Mutating a nanobody against a bacterial pleckstrin homology domain

The surface covered by this nanobody was mostly a helix near the target's C-terminus, together with a little of the N-terminal strand and some neighbouring loops. The target was a bacterial pleckstrin homology domain-containing protein from Bacillaceae. No affinity was measured, and every structure and outcome here was a prediction.

The target sequence was: MKRISSQSYFTVKRRIEWNKQYSVEVQHSLDLFEDKIVTSSQSFFLKDVFDLSYKPFSTGTGILYLHTNQGVFPFQIQSNPQDFIEAFRVLK

The starting nanobody was: EVQLVESGGGLVQAGESLRLSCAASGSTSGIGIMGWYRQPPGKQREGVAAITADNTLIYAESVKGRFAISKANAKNTVYLQMNSLRPEDTAVYYCKVNKGGREYWGQGTQVTVSS

Backbone model:
């Protein structure tokens, strides 16, 4: 099955080393297919994703929300999701 | 800033074909996804087809197998070939591009399909 569009997102992992706490950003992708959206941890059937919304914080950063039958899932992003959302909208 | 001009609309009989063109001008570097939307009489605007910057083709289910989107990169032009037209394809067709977090829309071209 061909990936139609991809959106990078990150999670923050806390580490304690050398008696210091620090944060590491771990990169992932949301991958859009004709029938699903795949995240690093789960898949959503496209029919179960009602909408995508984006709350920007600054240039290209913000939160992308997947509105699904399982609730709303937030994804921290550092690149503009414009084309990812557009591809989703044409598919629906 | 990007300006879009659609052309190719008209009145046709069911089963016939039309080819729409959308020429982009102005600051066309950095254009992302390019596509077509339509607004049927009395209904909300809906997506028809799109082509991503990496040339992946996307179609709404209602037009899949009948419509084909393509682009001519050297001309900054996107095309919509519409085959096997049906009366329910009657709508104003709009070209749309994304650039720099903004959406740019054409003025629209009317497609009317009579039975």
């Amino acid at each position: 099955m061909k990936r139609i569009s991809s959106q990078s997102y990150f999670t923050v992992k806390r580490r304690i080393e050398w008696n210091k706490q620090y944060s590491v950003e771990v990169q992932h992708s949301l991958d859009l297919f004709e029938d699903k959206i795949v995240t690093s941890s789960q898949s959503f059937f496209l029919k179960d994703v009602f909408d995508l919304s984006y709350k920007p914080f600054s240039t290209g950063t913000g939160i992308l929300y997947l509105h699904t039958n399982q609730g709303v899932f937030p994804f921290q992003i550092q690149s503009n999701p414009q084309d990812f959302i557009e591809a989703f909208r044409v598919l629906k | 800033e990007v300006q879009l001009v659609e052309s190719g609309g008209g009145l046709v009989q069911a089963g016939e074909s039309l080819r729409l063109s959308c020429a982009a001008s102005g600051s066309t570097s950095g254009i992302g996804i390019m596509g077509w939307y339509r607004q049927p009489p009395g209904k909300q605007r809906e997506g028809v087809a799109a082509i991503t910057a990496d040339n992946t083709l996307i179609y709404a289910e209602s037009v899949k197998g009948r419509f084909a989107i393509s682009k001519a990169n050297a001309k900054n032009t996107v095309y919509l070939q519409m085959n096997s037209l049906r009366p329910e394809d009657t709508a104003v067709y709009y070209c749309k591009v994304n650039k720099g977090g903004r959406e740019y829309w054409g003025q629209g071209t009317q497609v009317t399909v009579s039975s």

Residues were numbered sequentially along each chain, without an antibody numbering scheme. Each step mutated the best design so far, called the parent sequence. At the outset, the nanobody could not be placed reliably on the target.

Step 1. N98H, in the binder's CDR3, was predicted to leave it binding less tightly. Histidine replaced a small amide with a larger ring, but neither version had a dependable pose, so contacts could not explain the loss. Asn98 stayed.

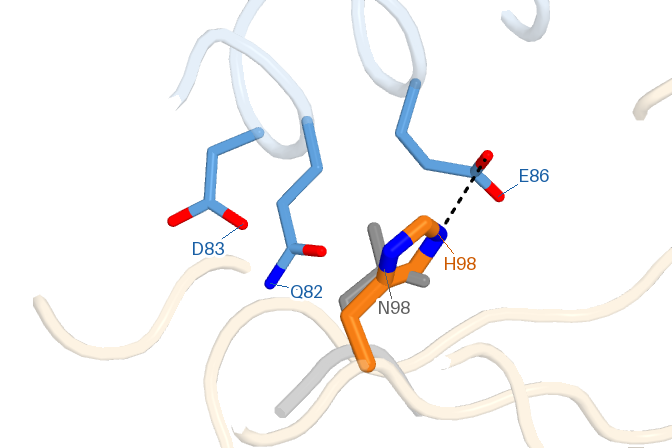
N98H is shown with the old side chain in gray, the new one in orange, and target Gln82, Asp83 and Glu86 in blue. In every panel, a dashed line is a polar contact in that particular model; the text follows the consensus of the predictions, so the two can differ.

Step 2. I58V, in CDR2, weakened computed binding. Valine kept isoleucine's branched shape with one carbon fewer. With the placement still uncertain, no particular contact could be blamed, and Ile58 remained.

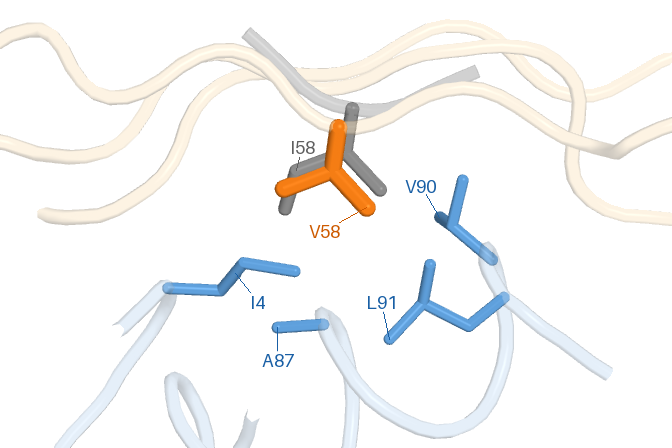
I58V is shown beside target Ile4, Ala87, Val90 and Leu91.

Step 3. Predicted affinity after L57P, also in CDR2, stood above that of the parent sequence. The leucine version had no reliable pose, and Pro57 made no persistent contact with the target. Proline restricts the backbone, so it may have helped by shaping the loop. The mutation was kept.

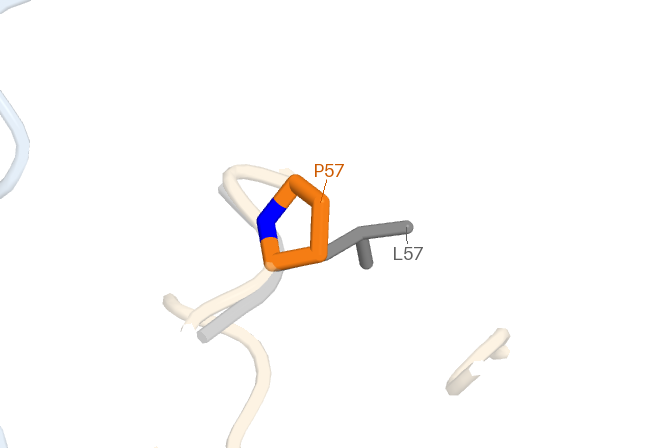
L57P is shown with no target residue near enough to draw.

Step 4. The predictions placed T56I, next door in CDR2, above the parent sequence. Binder Thr56 had rested against target Ile4, whereas isoleucine lay against both Ile4 and Lys2. A larger, nonpolar side chain plausibly suited Ile4 and the hydrocarbon stem of the lysine. Ile56 was carried forward.

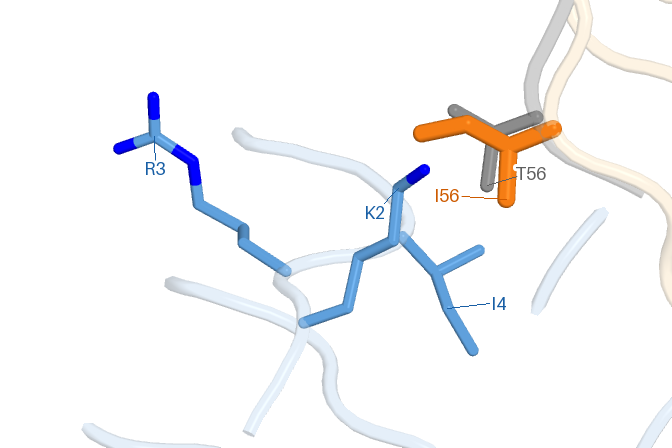
T56I is shown with target Lys2, Arg3 and Ile4.

Step 5. K99R, in CDR3, was expected to leave the binder holding on about as tightly as before. Both positively charged side chains merely grazed target Gln82, which probably left little for the exchange to alter. Lys99 stayed for the time being.

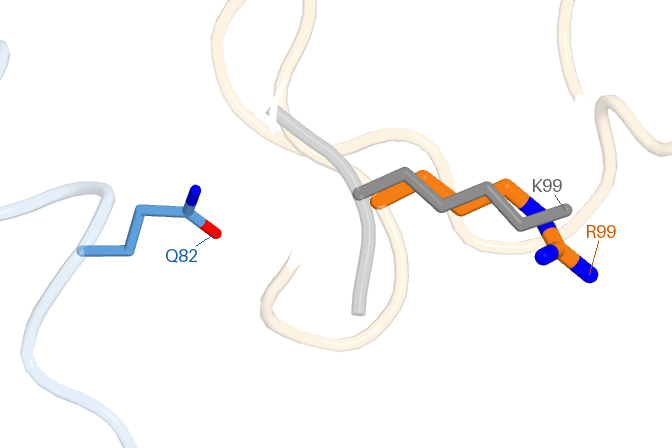
K99R is shown near target Gln82.

Step 6. I58F, in CDR2, weakened modelled binding. Phenylalanine met the same hydrophobic patch as isoleucine: target Ile4, Ala87, Val90 and Leu91. However, binder Ile33 lost its backbone hydrogen bond to target Asp83, binder Ile56 came away from Ile4, and binder Glu103 approached the similarly charged target Glu86. The ring seemed to fit only by disturbing other contacts, and was dropped.

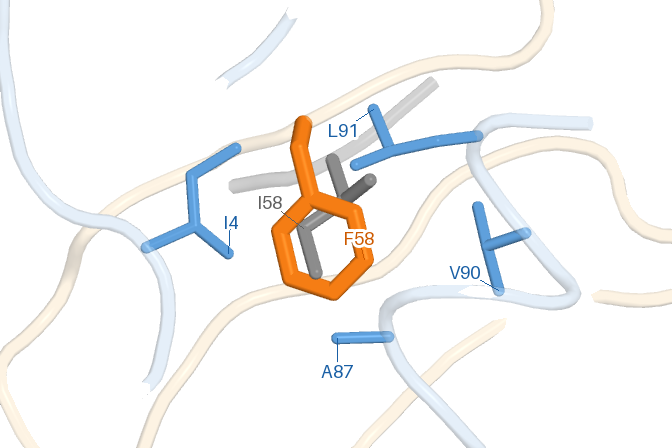
I58F is shown against target Ile4, Ala87, Val90 and Leu91.

Step 7. Predicted affinity after G32N in CDR1, with I58Y and Y59R in CDR2, stood far below that of the parent sequence. Binder Gly32 had brushed target Asp83, Ile58 had sat on the hydrophobic patch, and Tyr59 had skimmed its Val90 and Leu91. The variant had no trustworthy pose. Added bulk or charge near the patch might have been responsible, but the three mutations could not be separated, and none was retained.

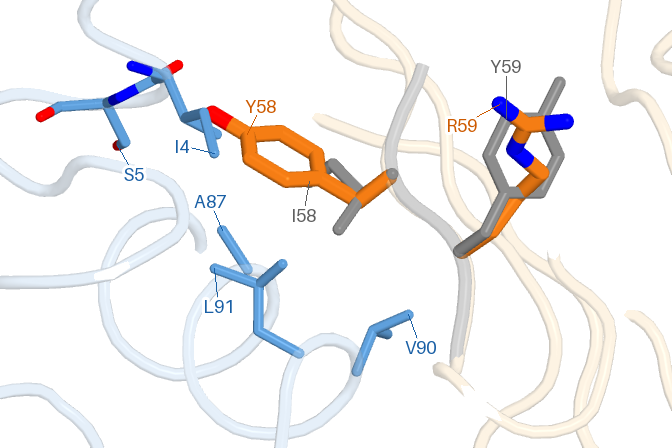
I58Y and Y59R are laid onto the earlier design's pose, beside target Ile4, Ser5, Ala87, Val90 and Leu91.

Step 8. The calculations put N98A, in CDR3, below the parent sequence. Binder Asn98 had leaned on target Gln82 and hydrogen-bonded to Asp83; alanine kept only the first contact. Binder Tyr37 also stopped packing against target Glu86, while binder Glu103 gained a salt bridge to target Arg89 but came close to the negative Glu86. Alanine was perhaps too small for this site, and Asn98 stayed.

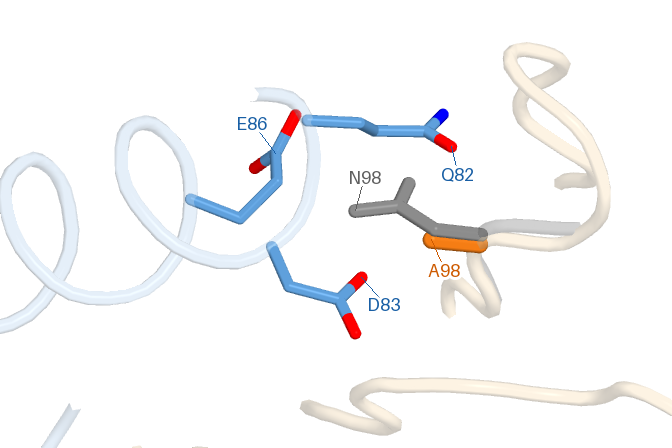
N98A is shown with target Gln82, Asp83 and Glu86.

Step 9. I33V, in CDR1, was predicted to loosen the binder's hold. Valine preserved the backbone hydrogen bond to target Asp83 and the packing against Asp83 and Glu86, but no longer reached Ala87. Binder Asn98 gained a hydrogen bond to target Gln82, and binder Glu103 a salt bridge to target Arg89. These apparently did not repay the lost packing, so Ile33 remained.

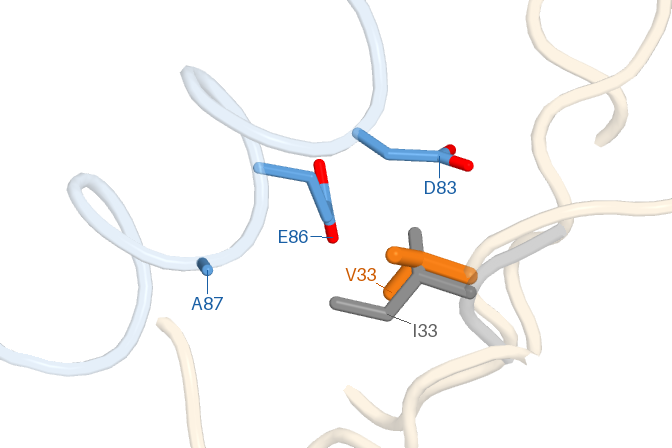
I33V is shown beside target Asp83, Glu86 and Ala87.

Step 10. I33M, I58F and G101Y, one in each CDR, greatly weakened computed binding. In the parent sequence, Ile33 and Ile58 had packed against the target helix, and the Gly101 backbone had hydrogen-bonded to target Gln82. The variant could not be positioned reliably. I58F had already been unfavourable alone, but the share of the other two was unknown. All three were discarded.

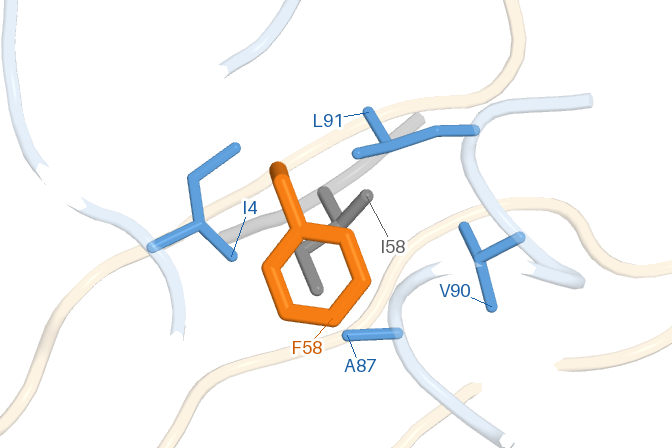
I58F is shown with target Ile4, Ala87, Val90 and Leu91.

Step 11. Modelled affinity after I58L, in CDR2, stood below that of the parent sequence. Leucine still covered target Ala87, Val90 and Leu91 but lost Ile4, while binder Asn98 picked up a hydrogen bond to target Gln82. Because leucine and isoleucine differ only in branching, the result suggested that shape mattered here as well as hydrophobicity. Ile58 stayed.

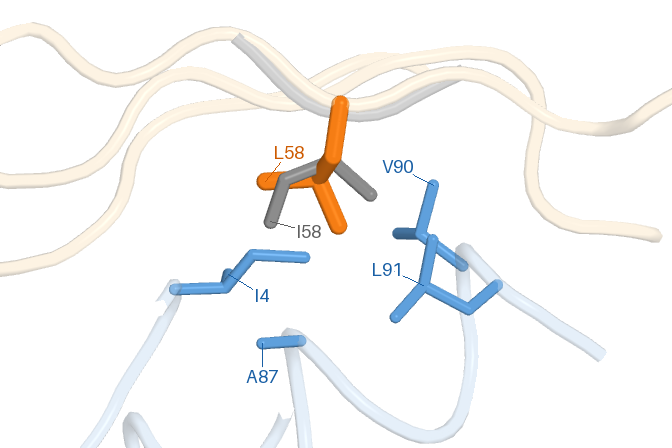
I58L is shown with target Ile4, Ala87, Val90 and Leu91.

Step 12. The predictions placed N98L, K99R and G100Q, together in CDR3, above the parent sequence. Leu98 gave up asparagine's hydrogen bond but extended its packing from target Gln82 to Asp83 and Glu86. Binder positions 99 and 100 had both grazed Gln82; now Arg99 had no lasting contact and Gln100 just brushed target Asn80. Binder Gly101 and Arg102 lost their backbone hydrogen bonds to Gln82. Broader packing by leucine was a plausible explanation, especially as K99R alone had changed little, but N98L was never isolated. All three were carried forward.

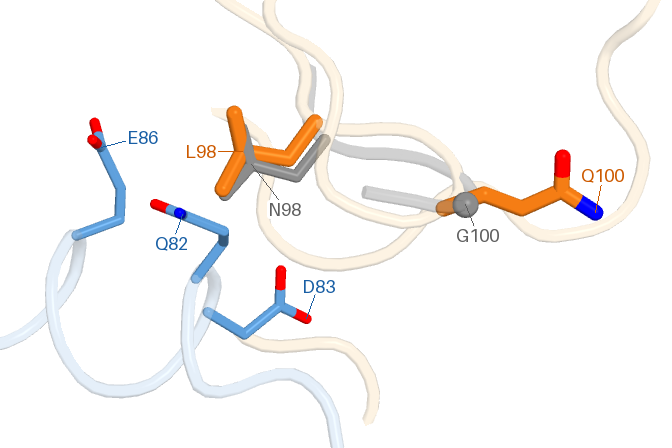
N98L and G100Q are shown with target Gln82, Asp83 and Glu86.

Step 13. I58F, tried in CDR2 of this new parent sequence, was predicted to leave it binding far less tightly. The ring again met all four patch residues, and again binder Ile33 lost its hydrogen bond to target Asp83 and binder Ile56 its contact with target Ile4. The altered CDR3 evidently had not made room for it, and Ile58 was retained.

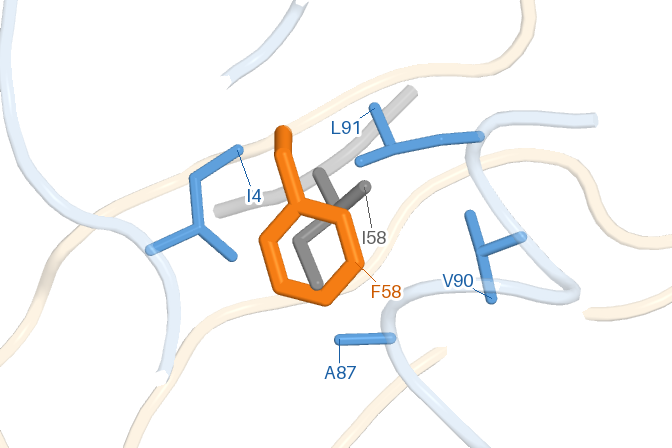
I58F is shown beside target Ile4, Ala87, Val90 and Leu91.

Step 14. Q100H, in CDR3, left computed binding about as it was. Glutamine and histidine each made only glancing contact with target Asn80, consistent with a position at the rim of the interface. Gln100 stayed.

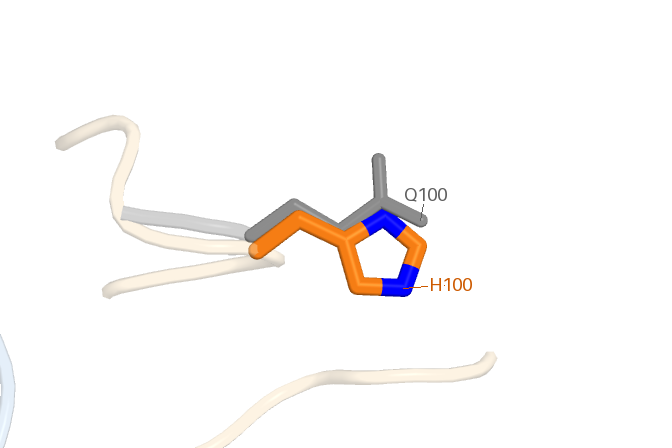
Q100H is shown with no target residue within drawing range.

Step 15. Predicted affinity after P57E, in CDR2, stood below that of the parent sequence. Binder Pro57 had lightly touched target Lys2, and glutamate formed no stable contact despite its opposite charge. As in step 3, proline's value probably lay in the loop's conformation, and it was kept.

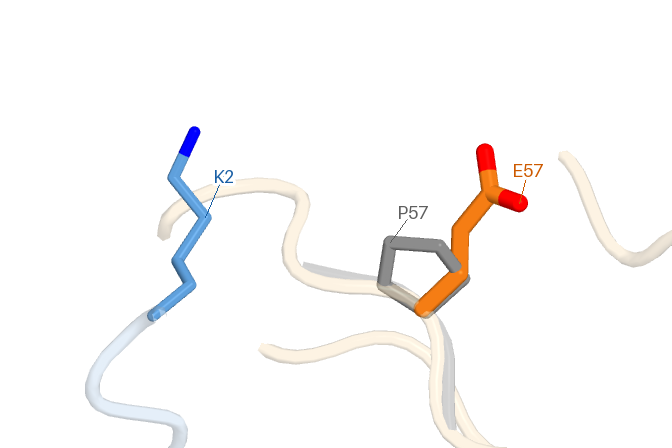
P57E is shown near target Lys2.

Step 16. The calculations put E103P, in CDR3, above the parent sequence. Binder Glu103 had formed a salt bridge with target Arg89, while proline had no regular partner, so the contacts did not explain the gain. Proline may have stiffened the loop, or it may have helped to remove a negative charge from the neighbourhood of target Glu86. Pro103 was adopted.

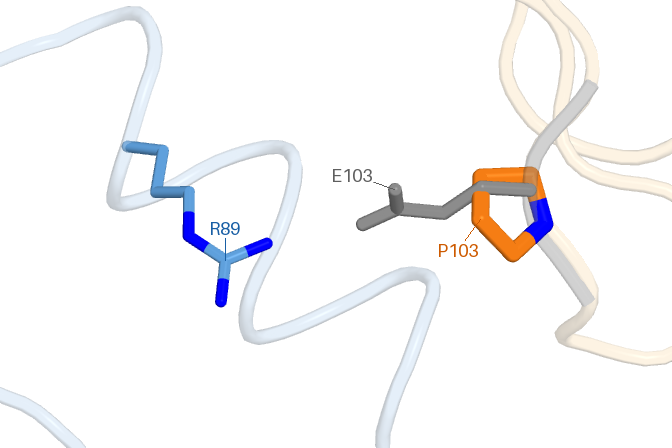
E103P is shown near target Arg89.

Step 17. I58F, in CDR2 of the Pro103 design, was expected to leave it binding much less tightly. Phenylalanine kept isoleucine's partners, but the hydrogen bond from binder Ile33 to target Asp83 and the packing of binder Ile56 on target Ile4 disappeared once more. The repeated losses pointed to excess bulk, and Ile58 stayed.

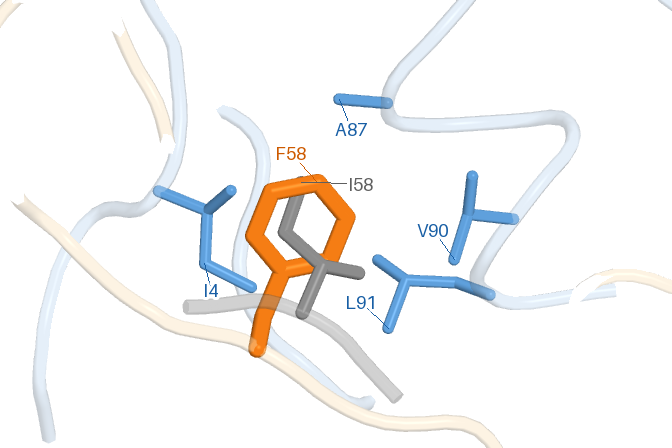
I58F is shown against target Ile4, Ala87, Val90 and Leu91.

Step 18. R102T, in CDR3, left predicted binding essentially unchanged. Neither arginine nor threonine engaged the target consistently, so the charge and length lost seemed to matter little. Arg102 remained.

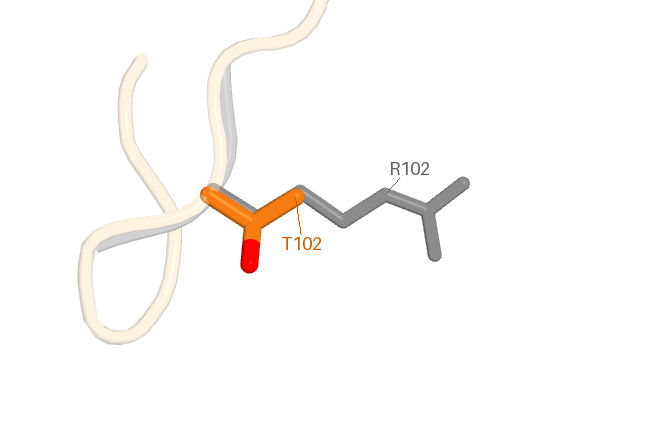
R102T is shown with no target residue close enough to draw.

The best design overall came from step 16 and carried T56I, L57P, N98L, K99R, G100Q and E103P. Its predicted binding was far better than that of the start, and its interface was modelled with confidence.

Its sequence was: EVQLVESGGGLVQAGESLRLSCAASGSTSGIGIMGWYRQPPGKQREGVAAITADNIPIYAESVKGRFAISKANAKNTVYLQMNSLRPEDTAVYYCKVLRQGRPYWGQGTQVTVSS

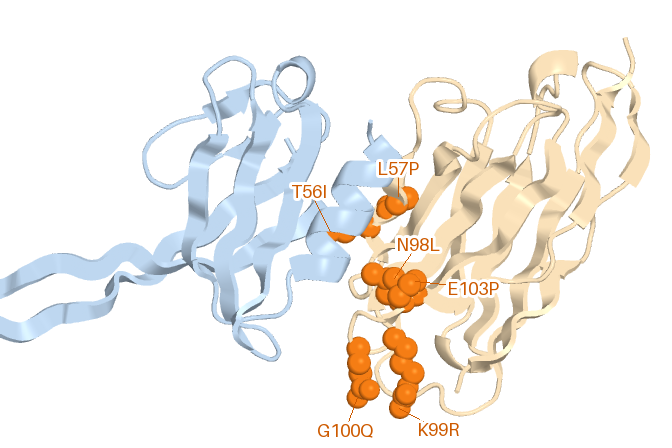
The final complex is shown with the target in pale blue, the binder in pale orange, and side chains differing from the start as orange spheres.

For this target, the predictions favoured closely fitted aliphatic side chains. Binder Ile58 spanned target Ile4, Ala87, Val90 and Leu91, flanked by binder Ile56 on Lys2 and Ile4 and binder Ala50 on Val90. Binder Ile33 reached target Ala87 and hydrogen-bonded through its backbone to Asp83, while binder Leu98, favoured as part of a triple mutation, covered Gln82, Asp83 and Glu86. Polar support came from positions never varied: binder Tyr37 hydrogen-bonded to target Glu86, binder Lys96 formed a salt bridge with it despite lying near the positive Arg89, and binder Lys64 paired with target Glu34.

The predictions also favoured proline at binder positions 57 and 103, and were indifferent to the single exchanges tried at 99, 100 and 102. They disfavoured valine at 33, alanine or histidine at 98, glutamate at 57, and every replacement tried for Ile58, whether smaller, differently branched or aromatic.